# Side-chain swaps in a minibinder against a Terasakiella coiled-coil protein

The target was a coiled coil domain-containing protein from Terasakiella.

Target sequence: MTHKETYIQKIKKQLDDLEFEIERLKDKAAQKRAQVHVEYSRQMMELNTKKEMLNKELEDLAIASEDAWEELKTGADNAWQDLKEAVERARNHYS

Starting binder: SKREEYAKRIKEIFEEVKKESKNKHEFLKKFVSKLPDFIVEAHIKKHGFAAISLEKQKKFTKIFVNLQQYVKKGQYEEGEKKASKDIIDVLLN

Folding the sequences together gives this model.
Amino acid sequence: MTHKETYIQKIKKQLDDLEFEIERLKDKAAQKRAQVHVEYSRQMMELNTKKEMLNKELEDLAIASEDAWEELKTGADNAWQDLKEAVERARNHYS
Amino acid sequence: SKREEYAKRIKEIFEEVKKESKNKHEFLKKFVSKLPDFIVEAHIKKHGFAAISLEKQKKFTKIFVNLQQYVKKGQYEEGEKKASKDIIDVLLN
């Protein structure tokens, strides 16, 4: 398995763990009936957007040549960090 | 018109974030965090504090991912034009 493939697997595993946290936040919001409010919609839209931006970065990485992948890795690292920060903000909001 | 008003506001936000951003990543991070404030404002005027439907949320997400691709290619003007039209279409539907 290449260094690129190893990196992609690592980020996908980290994303899976974070998706469990996102689902827990949705459950907590449902218990508080927050799902019907525009503010919840805005927060979930931001989380899902950053998640899909990371997924797109990983797709681009997967098809990149070995010579180009390290440059694209920076984009994926940034998108992962952006998503992580957004989940942390949402956790603090529903805590 | 409402469409013209929204297009002007989206362009103002886009240009403000572009001017404040040092690189493509900073631009995308700030724009994805800031434009939803306008989306919510427009939504409230039409629908009050009711949640944005999941269908509309998914459409907005796709628009931002498409914009990400334009920005990664340095195609800021093209990206703004496409995103603005698509956002307004969702808001006015």

All structures and outcomes were computed predictions, not experimental measurements.

## Val32Leu

The first variant placed leucine at Val32, in the binder's second helix, where valine rested against the target's Thr49 and Met53. The modelled interaction was essentially unchanged. Leucine kept only Met53, and scattered gains and losses elsewhere may have cancelled. The starting binder remained the parent sequence.

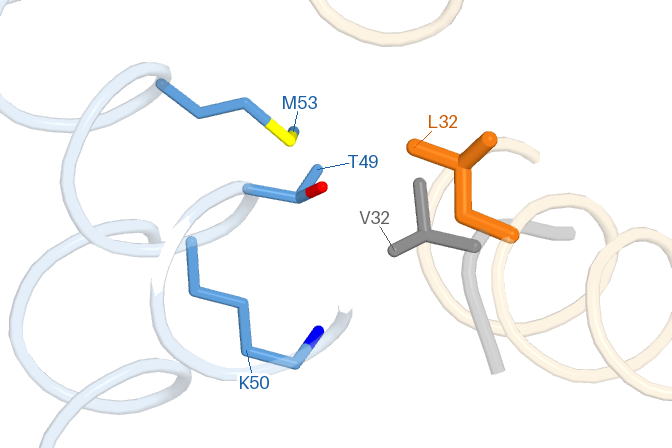
Val32Leu beside target Thr49, Lys50 and Met53, with the old side chain gray, the new one orange and target residues blue. Each close-up shows one of several predicted models, with close polar atoms joined by dashes; the discussion ignores those that don't recur across predictions.

## Val40Thr and Gln68His

Binder Val40, in the second helix, lay against target Val38 and Arg42. Gln68, in the third, touched target Met53 and hydrogen-bonded to its backbone and to Glu57. Swapping both weakened the modelled interaction, and the pair was dropped. Threonine only grazed its neighbours, while histidine retained both partners but lost the bond to Met53. Neither swap could be blamed individually.

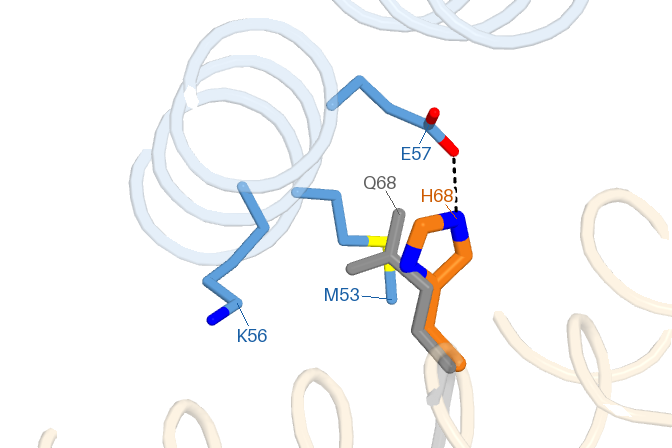
Gln68His with target Met53, Lys56 and Glu57.

## Lys29Arg and Phe49Trp

Lys29, on the binder's second helix, formed salt bridges with target Asp82 and Glu85. Binder Phe49, in a loop, leaned on target His37 and shared a backbone hydrogen bond with Val38. The double swap left the modelled interaction about level and was set aside. Arginine touched Asp82 without either salt bridge, while tryptophan added side-chain contact with Val38, possibly in compensation.

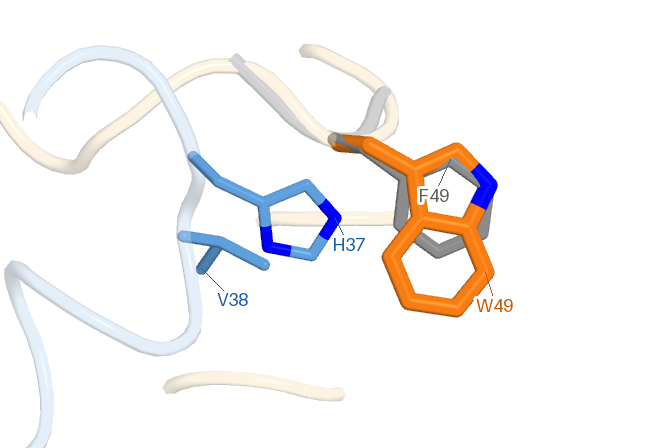
Phe49Trp with target His37 and Val38.

## Ala51Val

Ala51, in the same binder loop, nestled against target Val36, their backbones joined by a hydrogen bond. With valine there, the modelled interaction became far weaker, and alanine stayed. Valine touched target His37 instead of Val36, and both loop positions, 49 and 51, lost their backbone-to-backbone bonds. A side chain branching so near the main chain probably could not fit without displacing the loop.

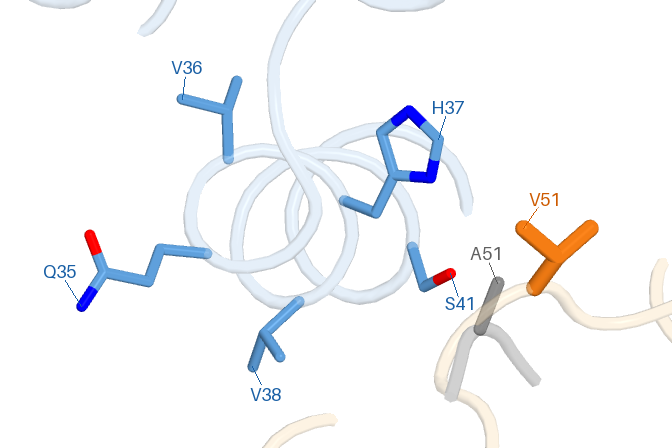
Ala51Val among target Gln35, Val36, His37, Val38 and Ser41.

## Phe49Met

Methionine next replaced the binder's Phe49, whose ring lay on target His37. The modelled interaction grew stronger, and this variant became the parent sequence. Methionine preserved the backbone bond to target Val38 and settled against that residue instead of His37. A flexible nonpolar chain may have suited valine's methyl groups, although tryptophan had reached Val38 too, so the contacts explained the gain only partly.

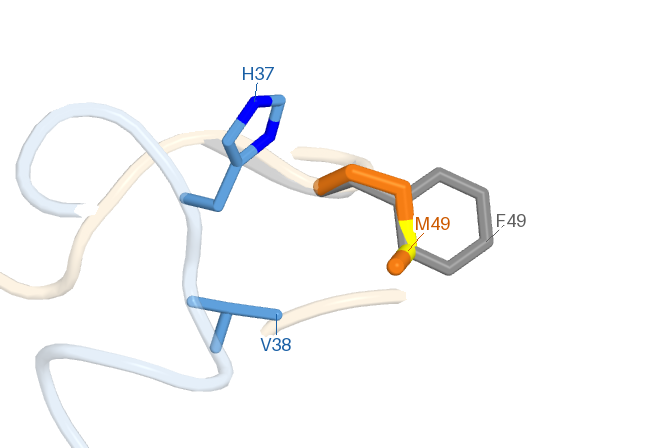
Phe49Met with target His37 and Val38.

## Pro36Leu and Met49Asp

Pro36, in the binder's second helix, touched target Arg42 and Met45, while the new Met49 rested on target Val38. Swapping both strengthened the modelled interaction, and both changes entered the parent sequence.

Leucine extended proline's contacts to target Glu46. Aspartate kept the backbone bond to Val38 and both touched and hydrogen-bonded to His37. Elsewhere, binder Val32 left target Met53, and binder Thr61 lost its hydrogen bond to target Thr49. Leucine's larger surface, its better fit to helical geometry or aspartate's new bond could each have helped.

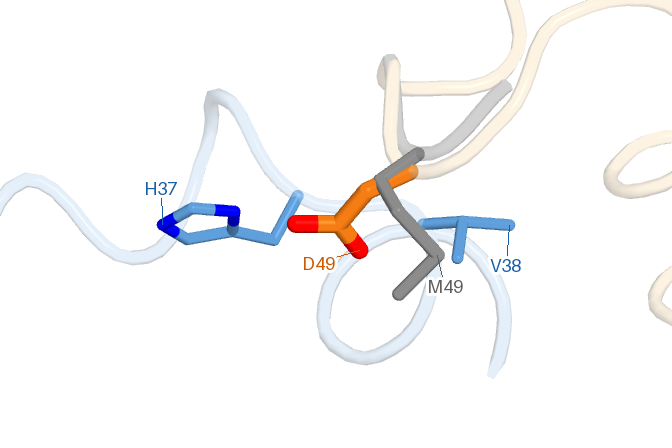
Met49Asp with target His37 and Val38.

## Ala50Ile

The binder's loop residue Ala50, which only brushed target Val36, His37 and Val38, became isoleucine. The modelled interaction held steady, so alanine was retained. Isoleucine made no closer contact, suggesting that its extra bulk found little target surface to cover.

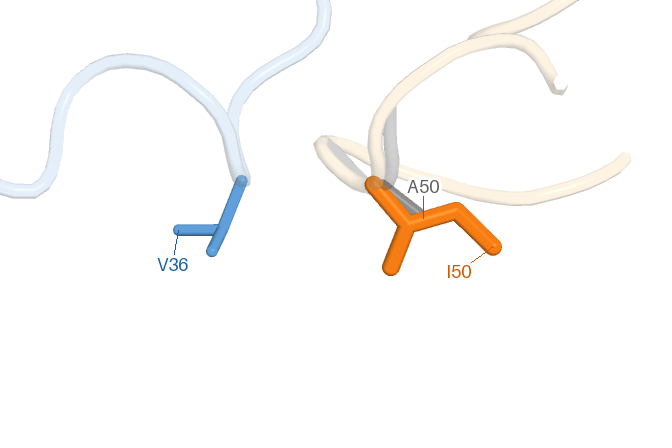
Ala50Ile near target Val36.

## Asp37Ala

Asp37, on the binder's second helix, formed a salt bridge with target Arg42. Trimming it to alanine scarcely altered the modelled interaction, and the swap was not adopted. Alanine had no lasting target contact, while binder Thr61 regained its bond to target Thr49. The bridge may have been worth little, as is common when water competes for both charges.

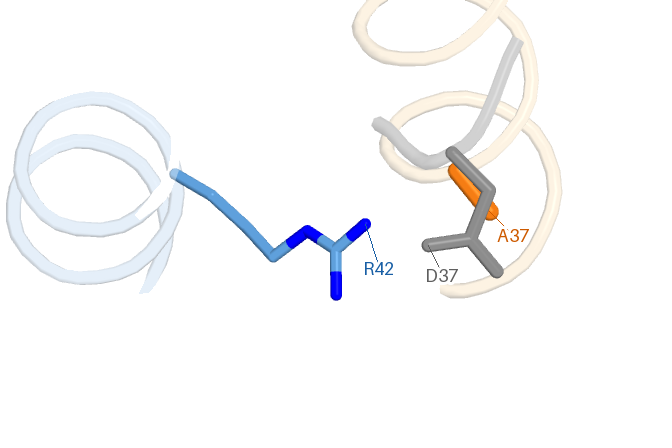
Asp37Ala with target Arg42.

## Val40Ala

Binder Val40, lying against target Val38 and Arg42, was shortened to alanine. The modelled interaction stayed much the same, and the parent sequence stood. Alanine hardly reached either residue, implying that valine's packing contributed little and that its loss alone was unlikely to explain the earlier result with Thr40 and His68.

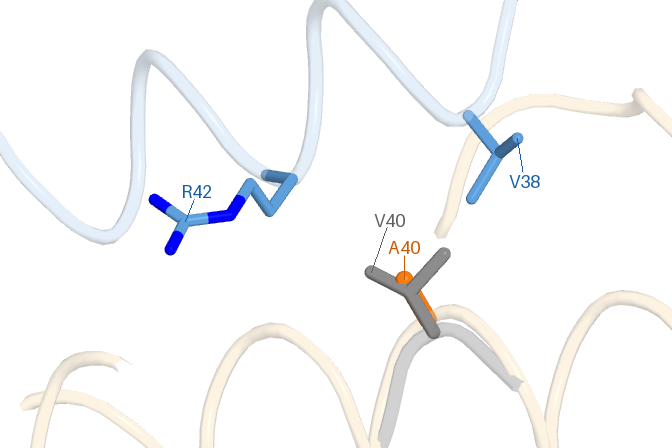
Val40Ala with target Val38 and Arg42.

## Lys29Met and Gln69Asn

Binder Lys29 paired with the charges of target Asp82 and Glu85, and Gln69, in the binder's third helix, touched target Lys56. The two swaps produced no clear change in the modelled interaction and were discarded. Methionine still touched Asp82 but could form no salt bridge, and the shorter asparagine nearly lost Lys56. Both sets of contacts appeared dispensable.

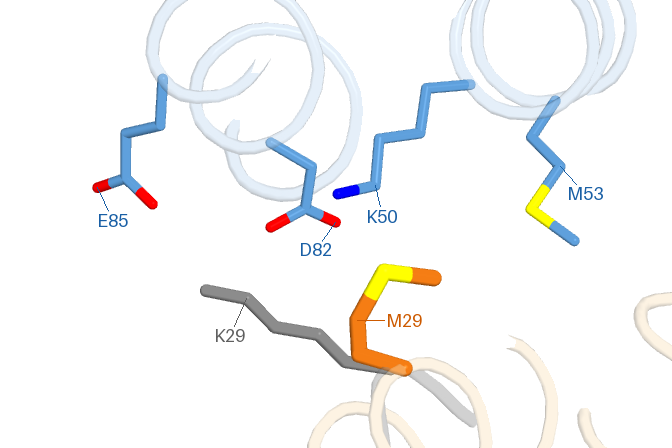
Lys29Met with target Lys50, Met53, Asp82 and Glu85.

## Asp49Pro and Val65Pro

Binder Asp49 bonded to target His37 and the Val38 backbone, while Val65, in the third helix, lay against target Glu52 and Lys56. With proline at both, the modelled interaction was about as strong as before, and neither was kept. Pro65 retained only Glu52. Pro49 gave up His37 but preserved the backbone bond, presumably through its carbonyl oxygen, since proline has no amide hydrogen to donate.

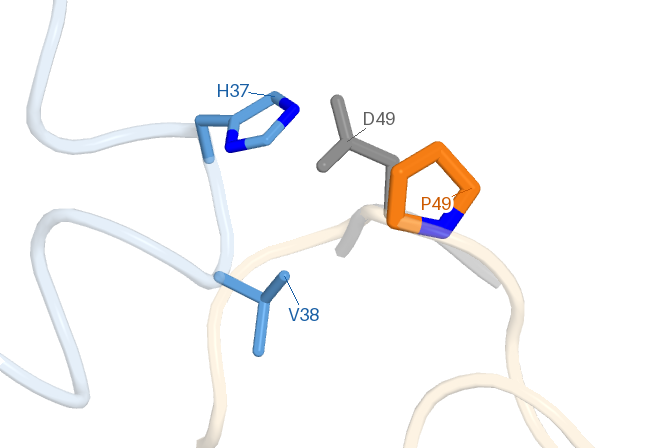
Asp49Pro with target His37 and Val38.

## Phe60Ile

Isoleucine replaced Phe60, which pressed on target Met45 from the binder's third helix. The modelled interaction showed no real shift, and phenylalanine remained. Isoleucine also reached Met45, so this site seemed to accept aliphatic and aromatic carbon alike.

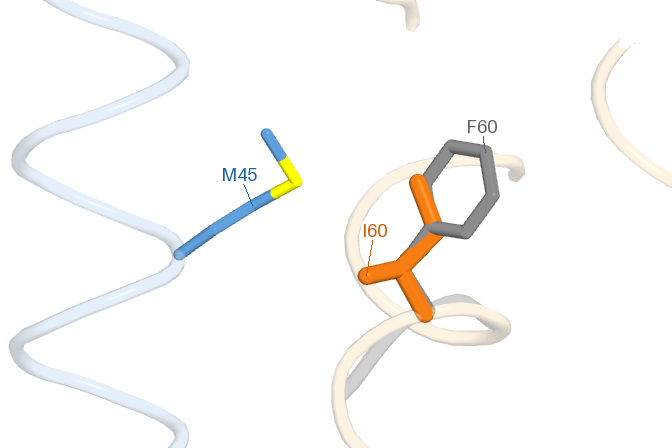
Phe60Ile with target Met45.

## Gln68Asn

The binder's Gln68, hydrogen-bonded to target Glu57 and the Met53 backbone, was shortened by one carbon. The modelled interaction remained comparable, and the swap was left out. Asparagine still touched Met53 but made neither bond. Those bonds apparently mattered little, which left the weakening seen with Thr40 and His68 unexplained by either residue's lost contacts.

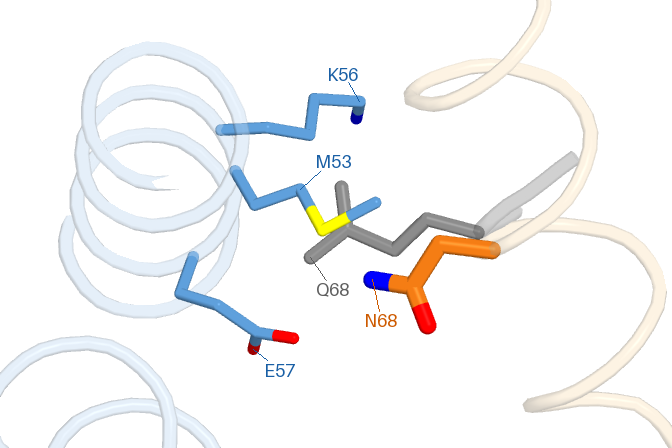
Gln68Asn with target Met53, Lys56 and Glu57.

## Gly48Asp

Gly48, in the binder's loop, sat at the fringe of target Val38. Introducing aspartate made no appreciable difference to the modelled interaction, so glycine stayed. The new side chain was similarly remote, and its charge probably faced solvent.

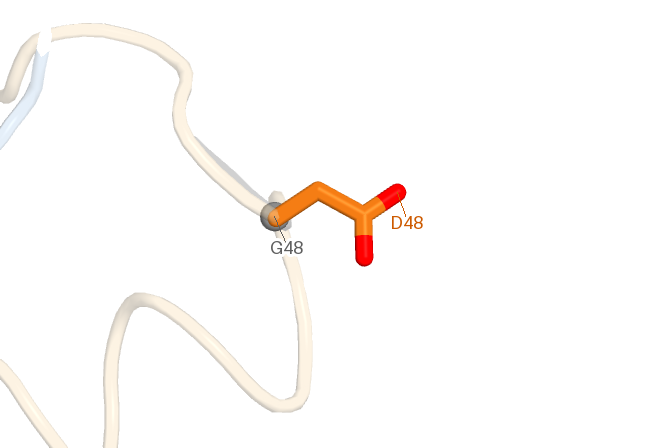
Gly48Asp, with no target residue near enough to be drawn.

## Val40Met and Gln69Lys

Binder Val40 touched target Val38 and Arg42, and binder Gln69 touched target Lys56. After both were swapped, the modelled interaction was neither clearly stronger nor weaker, and the parent sequence was retained. Methionine covered the same residues as valine. Lysine made no steady contact, perhaps turning away from the like charge of Lys56.

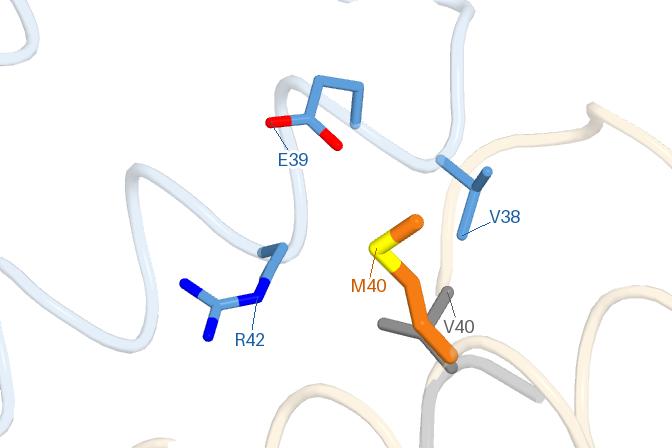
Val40Met with target Val38, Glu39 and Arg42.

## Asp49Lys

This variant reversed the charge of binder Asp49, the hydrogen-bonding partner of target His37. The modelled interaction was effectively unaltered, and aspartate was kept. Lysine held only the backbone bond to target Val38. The His37 bond therefore seemed unnecessary, hinting that Leu36 drove the earlier paired gain, although that swap was never tested alone.

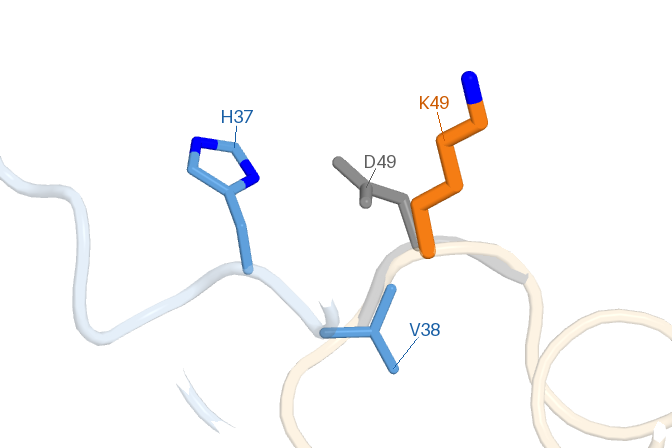
Asp49Lys with target His37 and Val38.

## The resulting binder

The best design carried Pro36Leu and Phe49Asp, the latter reached by way of methionine. Its interface was confidently predicted, and its modelled interaction was stronger than the starting binder's.

Final binder: SKREEYAKRIKEIFEEVKKESKNKHEFLKKFVSKLLDFIVEAHIKKHGDAAISLEKQKKFTKIFVNLQQYVKKGQYEEGEKKASKDIIDVLLN

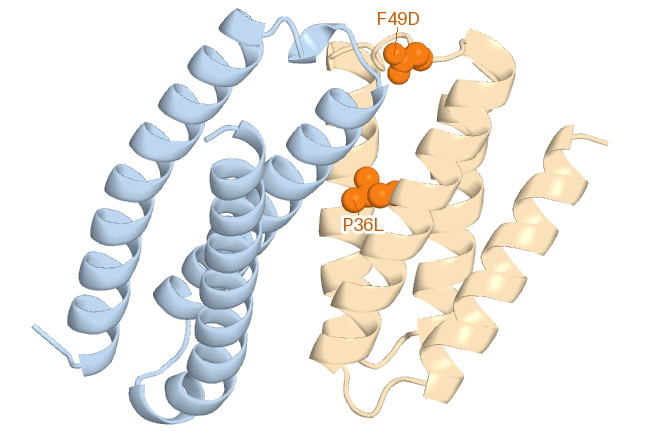
The final complex, with the target pale blue, the binder pale orange and side chains differing from the start as orange spheres.

## What the predictions favored

Above all, the predictions favored a binder loop whose backbone, at positions 49 and 51, hydrogen-bonded to target Val38 and Val36. Position 51 appeared to need a small side chain such as alanine, and valine there was the clearest swap to avoid. Position 49 accepted varied chemistry with its backbone bond intact, though methionine outperformed phenylalanine.

Along the helices, the favored design placed nonpolar side chains against target Met45: leucine at binder position 36, and phenylalanine or isoleucine at 60. Binder His43, Ile44 and Ile52 covered target Val38, while Leu28 and Phe64 met target Met53 and Thr49, respectively, but none of these was varied.

The salt bridges of binder Lys29 and Asp37 and the hydrogen bonds of Gln68 could be lost in separate variants at little predicted cost, and larger side chains at 48 and 50 earned nothing. Positions 40 and 68 each tolerated swaps, but the predictions argued against combining Thr40 with His68.